# Substitutions in a nanobody against a MerR-family regulator

The target was a MerR-family DNA-binding transcriptional regulator from Pseudomonadota.

Target sequence: MSQSRSKLTLGQLAKRVGLARSSILYYESIGLLAPHGRSPAGYRFYGESELDRLLTIRRLRESGLALADIRSILSPSEESAARGGTGPMALLEKRLLGLSQEVQRIRKQQRDLARLLAAPDVLNGRQHWDKESWVELLRRAGFNEEAMHLWHIEFEREDPDQHASFLKLLGLDPAEVARIRCWSRVKTDK

Starting nanobody, numbered sequentially along the chain: EVQLVESGGGLVQPGGSLRLSCAASGFLVIFVDVSWVRQAPGKGLEWIGRIFFGGTTDYNPSLKSLVTISRDNSKNTLYLQMNSLRAEDTATYYCAKPKTYTGGLIYNINLLASWGQGTTVTVSS

Modelled complex:
Amino acid sequence: MSQSRSKLTLGQLAKRVGLARSSILYYESIGLLAPHGRSPAGYRFYGESELDRLLTIRRLRESGLALADIRSILSPSEESAARGGTGPMALLEKRLLGLSQEVQRIRKQQRDLARLLAAPDVLNGRQHWDKESWVELLRRAGFNEEAMHLWHIEFEREDPDQHASFLKLLGLDPAEVARIRCWSRVKTDK
Amino acid sequence: EVQLVESGGGLVQPGGSLRLSCAASGFLVIFVDVSWVRQAPGKGLEWIGRIFFGGTTDYNPSLKSLVTISRDNSKNTLYLQMNSLRAEDTATYYCAKPKTYTGGLIYNINLLASWGQGTTVTVSS
Repeated sequence: MSQSRSKLTLGQLAKRVGLARSSILYYESIGLLAPHGRSPAGYRFYGESELDRLLTIRRLRESGLALADIRSILSPSEESAARGGTGPMALLEKRLLGLSQEVQRIRKQQRDLARLLAAPDVLNGRQHWDKESWVELLRRAGFNEEAMHLWHIEFEREDPDQHASFLKLLGLDPAEVARIRCWSRVKTDK
Repeated sequence: EVQLVESGGGLVQPGGSLRLSCAASGFLVIFVDVSWVRQAPGKGLEWIGRIFFGGTTDYNPSLKSLVTISRDNSKNTLYLQMNSLRAEDTATYYCAKPKTYTGGLIYNINLLASWGQGTTVTVSS
């Protein structure tokens, strides 16, 4: 059977998309959505085109776009084009780059907490971290090899004595401590 | 700026076929429903159909068997394929978009806000 239009009530549409009825009605009030039509009894109904559009609105909202930007993308006007000259691709690119900045900020927070957990007073007798358990903690937190290297570089730069003490507390032999501290001092050109 | 530019019109014999193009700028055709409309000489505007996100199309019931609307998102362009053309299909053909989303069964030409300049199709032996 070829594709045919399905008719959904407001409640069925809301359930299908996982949104409140009030959100759908709000999108209608601002011109982002409209019913496919009305039944002879006057009830709203929605078809595939309305479902697709609502799923698109939801996806853009879930990506953190403001409603003003979503309106500029989905209901463009000469007034919105004149404001900044930015097109819909530029709005999406701006949000993507903004998310990258948020990821960097969150990763910095993780490195700062790992630094606090590595403080000698915190490790003093209460934790039985060894090299393997420490590396496993960082891996569970999402550190890749590069992030672990950066963490050691920052630690050595900021407090070399504590970094050396931490590495010894993990049970590393003196040759391995020296090796890690050596590459942690490598100048990076930024 | 929002702009729509139609092309592909010309002279065609009865029974022939023709594909019209609508190049859009200032917006992405994947996100905005765009309609085709025609106006025969001395007649009013007649809505032909539109295409939505996801490729769903909606046609004037009287023209549904004669036309196909498609798009190429990489070129930001819509197409109107017309087959089995008759003298009564002689018209200026426009693409146009509404200011806001207008819904599926409502094809009110008065809601179309941004129009192209049109391309003329003449069907004559």

All structures and outcomes described here were computed, and none was measured experimentally.

## 1. F31L

F31L, in CDR1, seemed to hurt predicted binding badly relative to the starting design, the first baseline. The binder's Phe31 had rested against target Thr56, Ile73 and Leu74, with a backbone hydrogen bond to Arg53. With leucine, the nanobody could not be placed reliably, suggesting that this helical patch needed more than hydrophobicity alone.

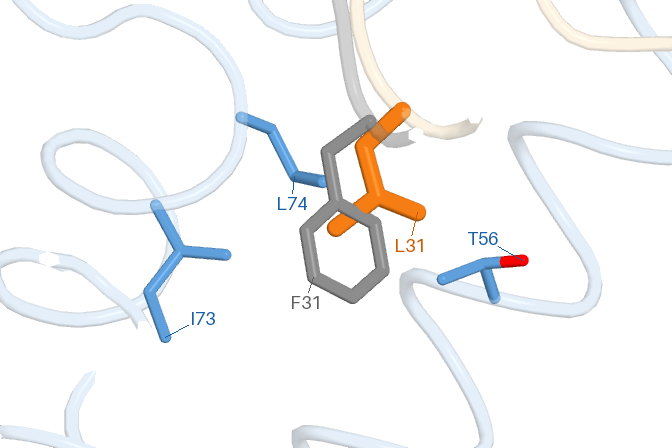
F31L, with the old side chain in gray, the new one in orange and target Thr56, Ile73 and Leu74 in blue. Throughout, dashed lines are the polar contacts of just the one model drawn; the text goes by what most predictions agree on, which may be fewer bonds.

## 2. G103K

Placed in the baseline's CDR3, G103K shifted predicted binding sharply for the worse. Gly103 had only grazed target Ala34, Pro35, His36 and Glu50. The mutant had no dependable pose, perhaps because lysine lacked room or the loop needed glycine's backbone freedom.

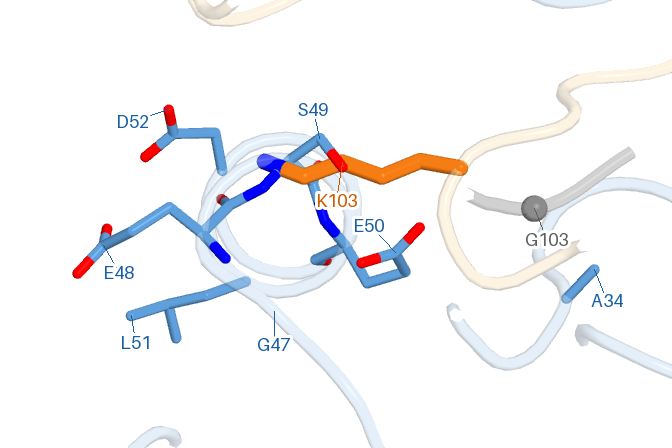
G103K laid onto the baseline pose, near target Ala34 and Gly47 through Asp52.

## 3. L105S

In the L105S mutant, modelled recognition of the target was intact but no better, so the baseline stood. Leu105 in CDR3 had packed against target His36 and Phe45 and shared a main-chain hydrogen bond with His36. Serine kept only a glancing contact with His36, so those interactions appeared dispensable.

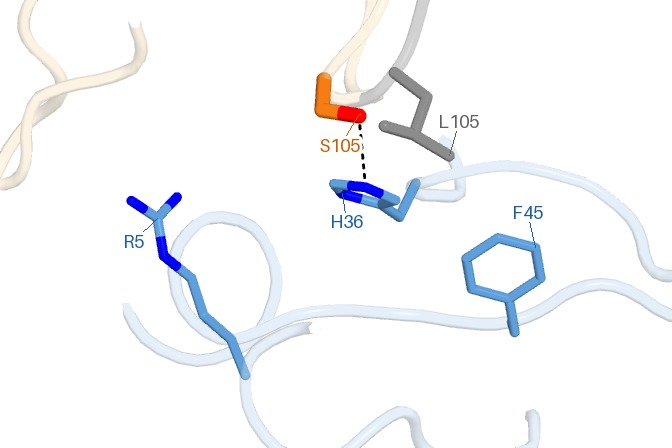
L105S with target Arg5, His36 and Phe45.

## 4. F31N and Y101N

With F31N and Y101N together, binding was expected to fall far below the baseline. Tyr101 in CDR3 had lain against target Leu33, Ala34, Glu50 and Arg53, hydrogen-bonding to Glu50 and, backbone to backbone, to Gly31. Exchanging both this ring and the binder's Phe31 for small amides left no convincing complex, though the pair could not show what each cost.

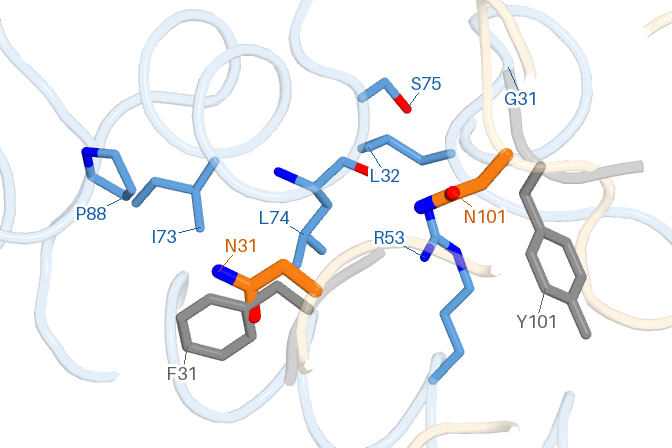
F31N and Y101N laid onto the baseline pose, with target residues including Gly31, Arg53, Ile73 and Leu74.

## 5. Y101E

Y101E rendered the binder far less sticky toward the target in the prediction. Tyrosine's network of contacts gave way to an uncertain pose. Glutamate probably failed to replace the ring's packing, and it would also have brought a like charge toward target Glu50.

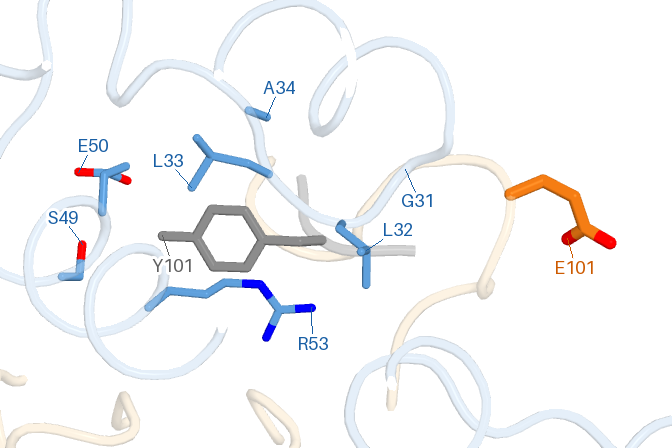
Y101E laid onto the baseline pose, near target Gly31 through Ala34, Ser49, Glu50 and Arg53.

## 6. F52S and L105N

For F52S with L105N, the predicted outcome was a gain of affinity, and this mutant became the baseline. Phe52 in CDR2 had leaned on target Ser49, which serine only brushed. The binder's Asn105 gave up leucine's packing and backbone hydrogen bond, remaining just in touch with target His36. Elsewhere, framework Val2 gained contact with target Ser77.

Polar side chains may have suited these positions better, but the thinner local contacts did not explain the gain, and neither substitution could be credited alone.

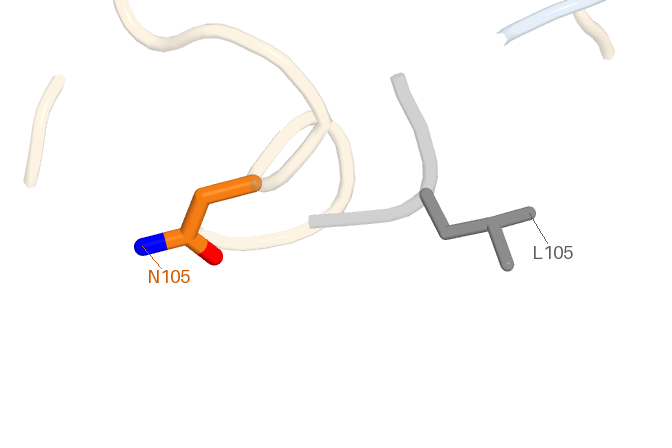
L105N, with the previous binder laid onto the new pose and no target residue near enough to draw.

## 7. F31I

F31I appeared to damage predicted binding severely. Phenylalanine had still covered target Thr56, Ile73 and Leu74 in the new baseline, whereas the isoleucine mutant found no well-defined placement. As with leucine and asparagine, the likely deficit was the broad, flat ring.

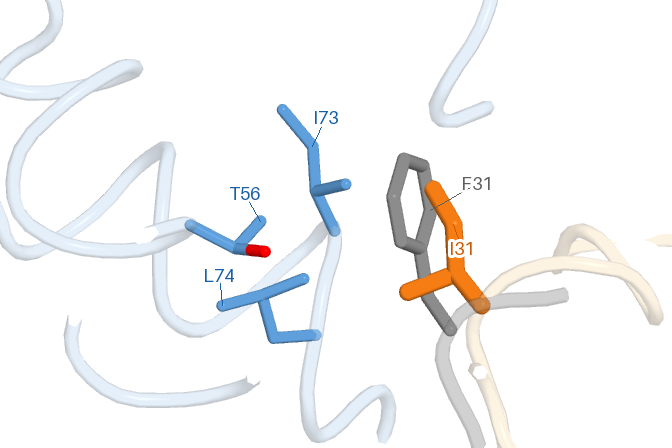
F31I with target Thr56, Ile73 and Leu74.

## 8. F53N

Introduced into the baseline, F53N shifted computed binding favorably and was carried forward. Phe53 in CDR2 had packed against target Asp52, Arg53 and Thr56, while asparagine only skimmed the last two. An amide plausibly suited this charged, polar stretch of helix better than a phenyl ring. The binder's Arg50 also gained a hydrogen bond to target Ser49.

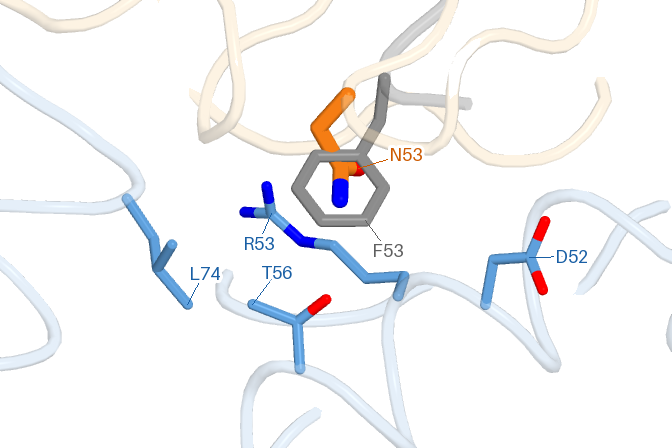
F53N with target Asp52, Arg53, Thr56 and Leu74.

## 9. G104Y

In the G104Y mutant, predicted recognition was poorer. Gly104 in CDR3 had formed main-chain hydrogen bonds with target Pro35 and His36. Tyrosine traded these for packing against His36 and Gly37, while the binder's Asn53 gained a hydrogen bond to target Thr56. The close backbone pairing was apparently worth more than the additions.

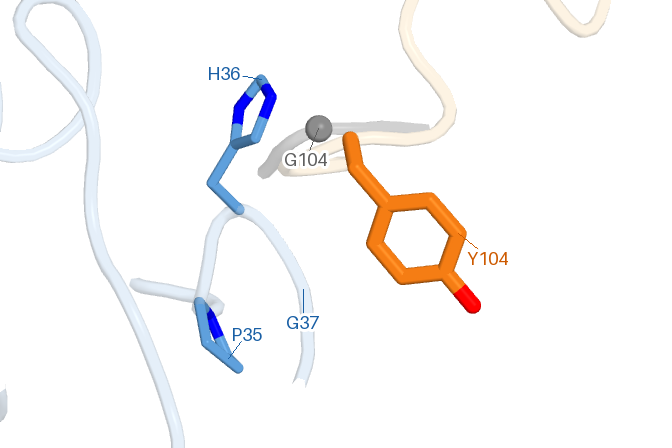
G104Y with target Pro35, His36 and Gly37.

## 10. R50H

With R50H in CDR2, binding was expected to stay level with the baseline, which therefore kept arginine. Histidine lost the hydrogen bond to target Ser49 and made no lasting contact of its own. That bond thus seemed to count for little, making it a doubtful explanation for the earlier gain from F53N.

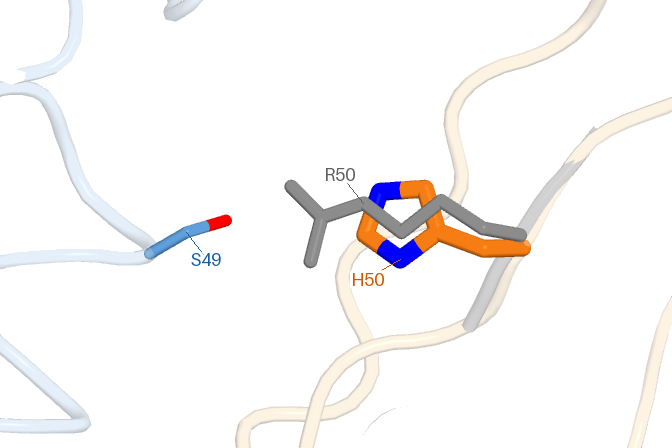
R50H with target Ser49.

## 11. S52T and T100L

Together, S52T and T100L made the modelled binder neither more nor less sticky, and neither was retained. Threonine at binder position 52 grazed target Ser49 as serine had, and Leu100 in CDR3 sat against target Gly31 as threonine had. The unchanged contacts fitted the outcome.

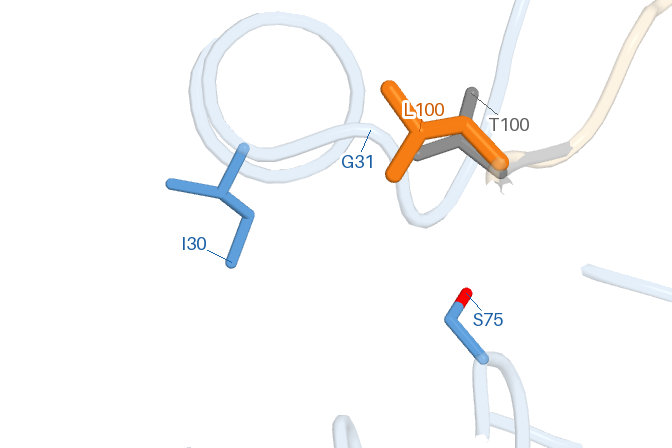
T100L with target Ile30, Gly31 and Ser75.

## 12. G104S

For G104S, the prediction was a loss of affinity. Serine kept the main-chain bond to target His36, packed against that residue and added a hydrogen bond to its backbone, but lost the bond to Pro35. Since both serine and tyrosine fared worse, even a small side chain seemed to disturb the fit that glycine allowed.

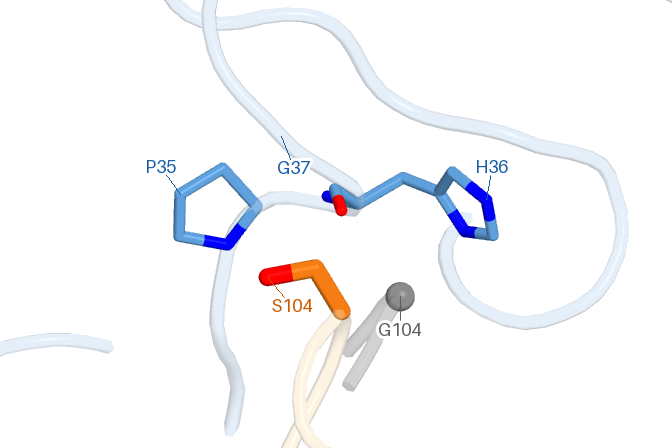
G104S with target Pro35, His36 and Gly37.

## 13. Y101K

Y101K seemed to hurt predicted binding greatly. Tyrosine's packing and its hydrogen bonds to target Gly31 and Glu50 gave way to a complex too uncertain to interpret. Lysine might have paired with Glu50, but with both charges now disfavored here, the hydroxyl-bearing ring looked like the important feature.

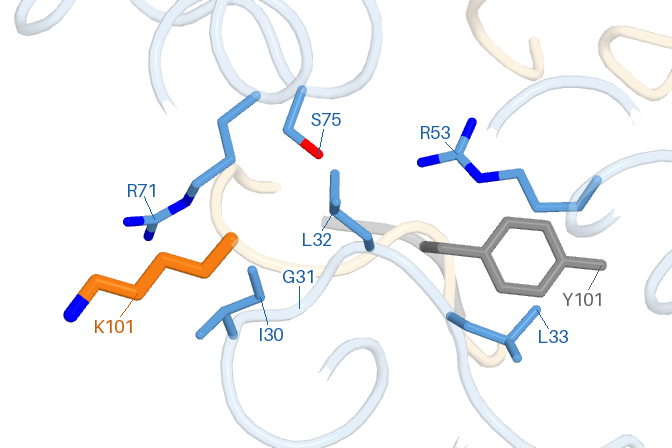
Y101K laid onto the baseline pose, near target Ile30 through Leu33, Arg53, Arg71 and Ser75.

## 14. I106Y

Placed in CDR3, I106Y moved predicted binding in a favorable direction and joined the baseline. Isoleucine had made no persistent contact with the target, whereas tyrosine just reached target His36. So light a touch hardly explained the gain, although an effect on loop conformation was possible.

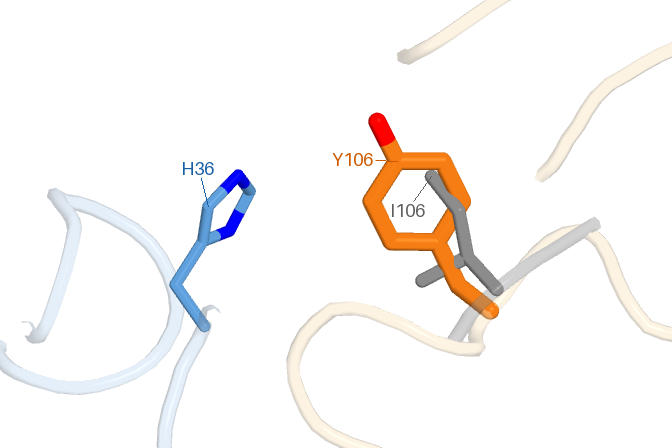
I106Y with target His36.

## 15. F31L and G104E

Once F31L and G104E were combined, modelled recognition was far poorer than in the baseline. Leu31 kept the backbone bond to target Arg53 and contact with Leu74, but no longer packed against Thr56 or Ile73. The binder's Glu104 preserved both main-chain bonds and added packing against target His36 and Gly37. In CDR2, Ser52 replaced Arg50 as the hydrogen-bond partner of target Ser49, and Asn53 settled against target Arg53.

F31L had been very costly alone and may have sufficed here, but the effect of G104E was not isolated.

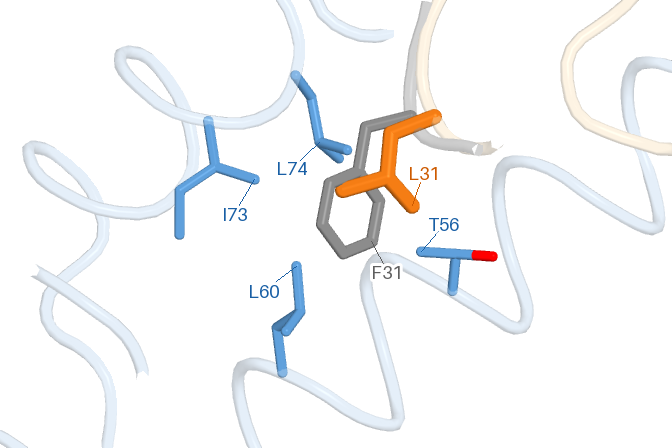
F31L with target Thr56, Leu60, Ile73 and Leu74.

## The final design and what the target wanted

The best design overall was mutant 14, carrying F52S, F53N, L105N and I106Y. Its predicted binding was far better than that of the start, and its interface was modelled with moderate confidence.

Final sequence: EVQLVESGGGLVQPGGSLRLSCAASGFLVIFVDVSWVRQAPGKGLEWIGRISNGGTTDYNPSLKSLVTISRDNSKNTLYLQMNSLRAEDTATYYCAKPKTYTGGNYYNINLLASWGQGTTVTVSS

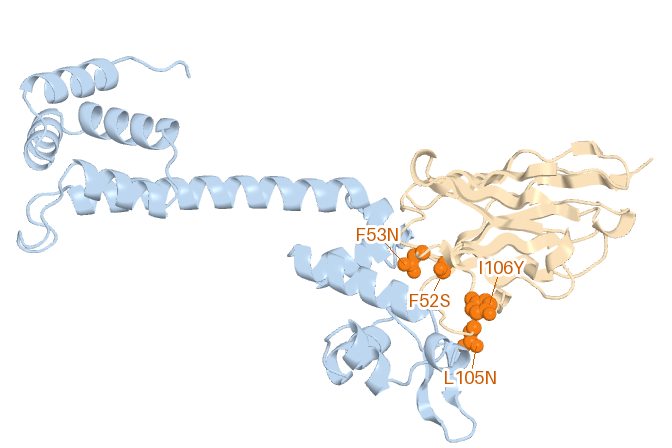
The final complex, with the target in pale blue, the binder in pale orange and side chains that differ from the start as orange spheres.

The predictions favored a binder with two aromatic anchors and a close backbone pairing. Phe31 spanned target Thr56, Ile73 and Leu74, while Tyr101 lay against target Leu33, Ala34 and Arg53 and hydrogen-bonded to Gly31 and Glu50. Glycine was preferred at binder positions 103 and 104, the latter pairing with the backbone of target Pro35 and His36. The binder's Val2, Phe27, Val32 and Lys97 gathered around target Pro76, and its Leu28 met target Pro88 and Met89, but these positions were never varied.

Around that core, the predictions favored small polar residues at binder positions 52, 53 and 105 (52 and 105 as a pair) and tyrosine at 106, while positions 50 and 100 tolerated the alternatives tried. They argued against aliphatic or amide replacements for Phe31, charged or amide replacements for Tyr101, and side chains at 103 or 104, even where these added contacts.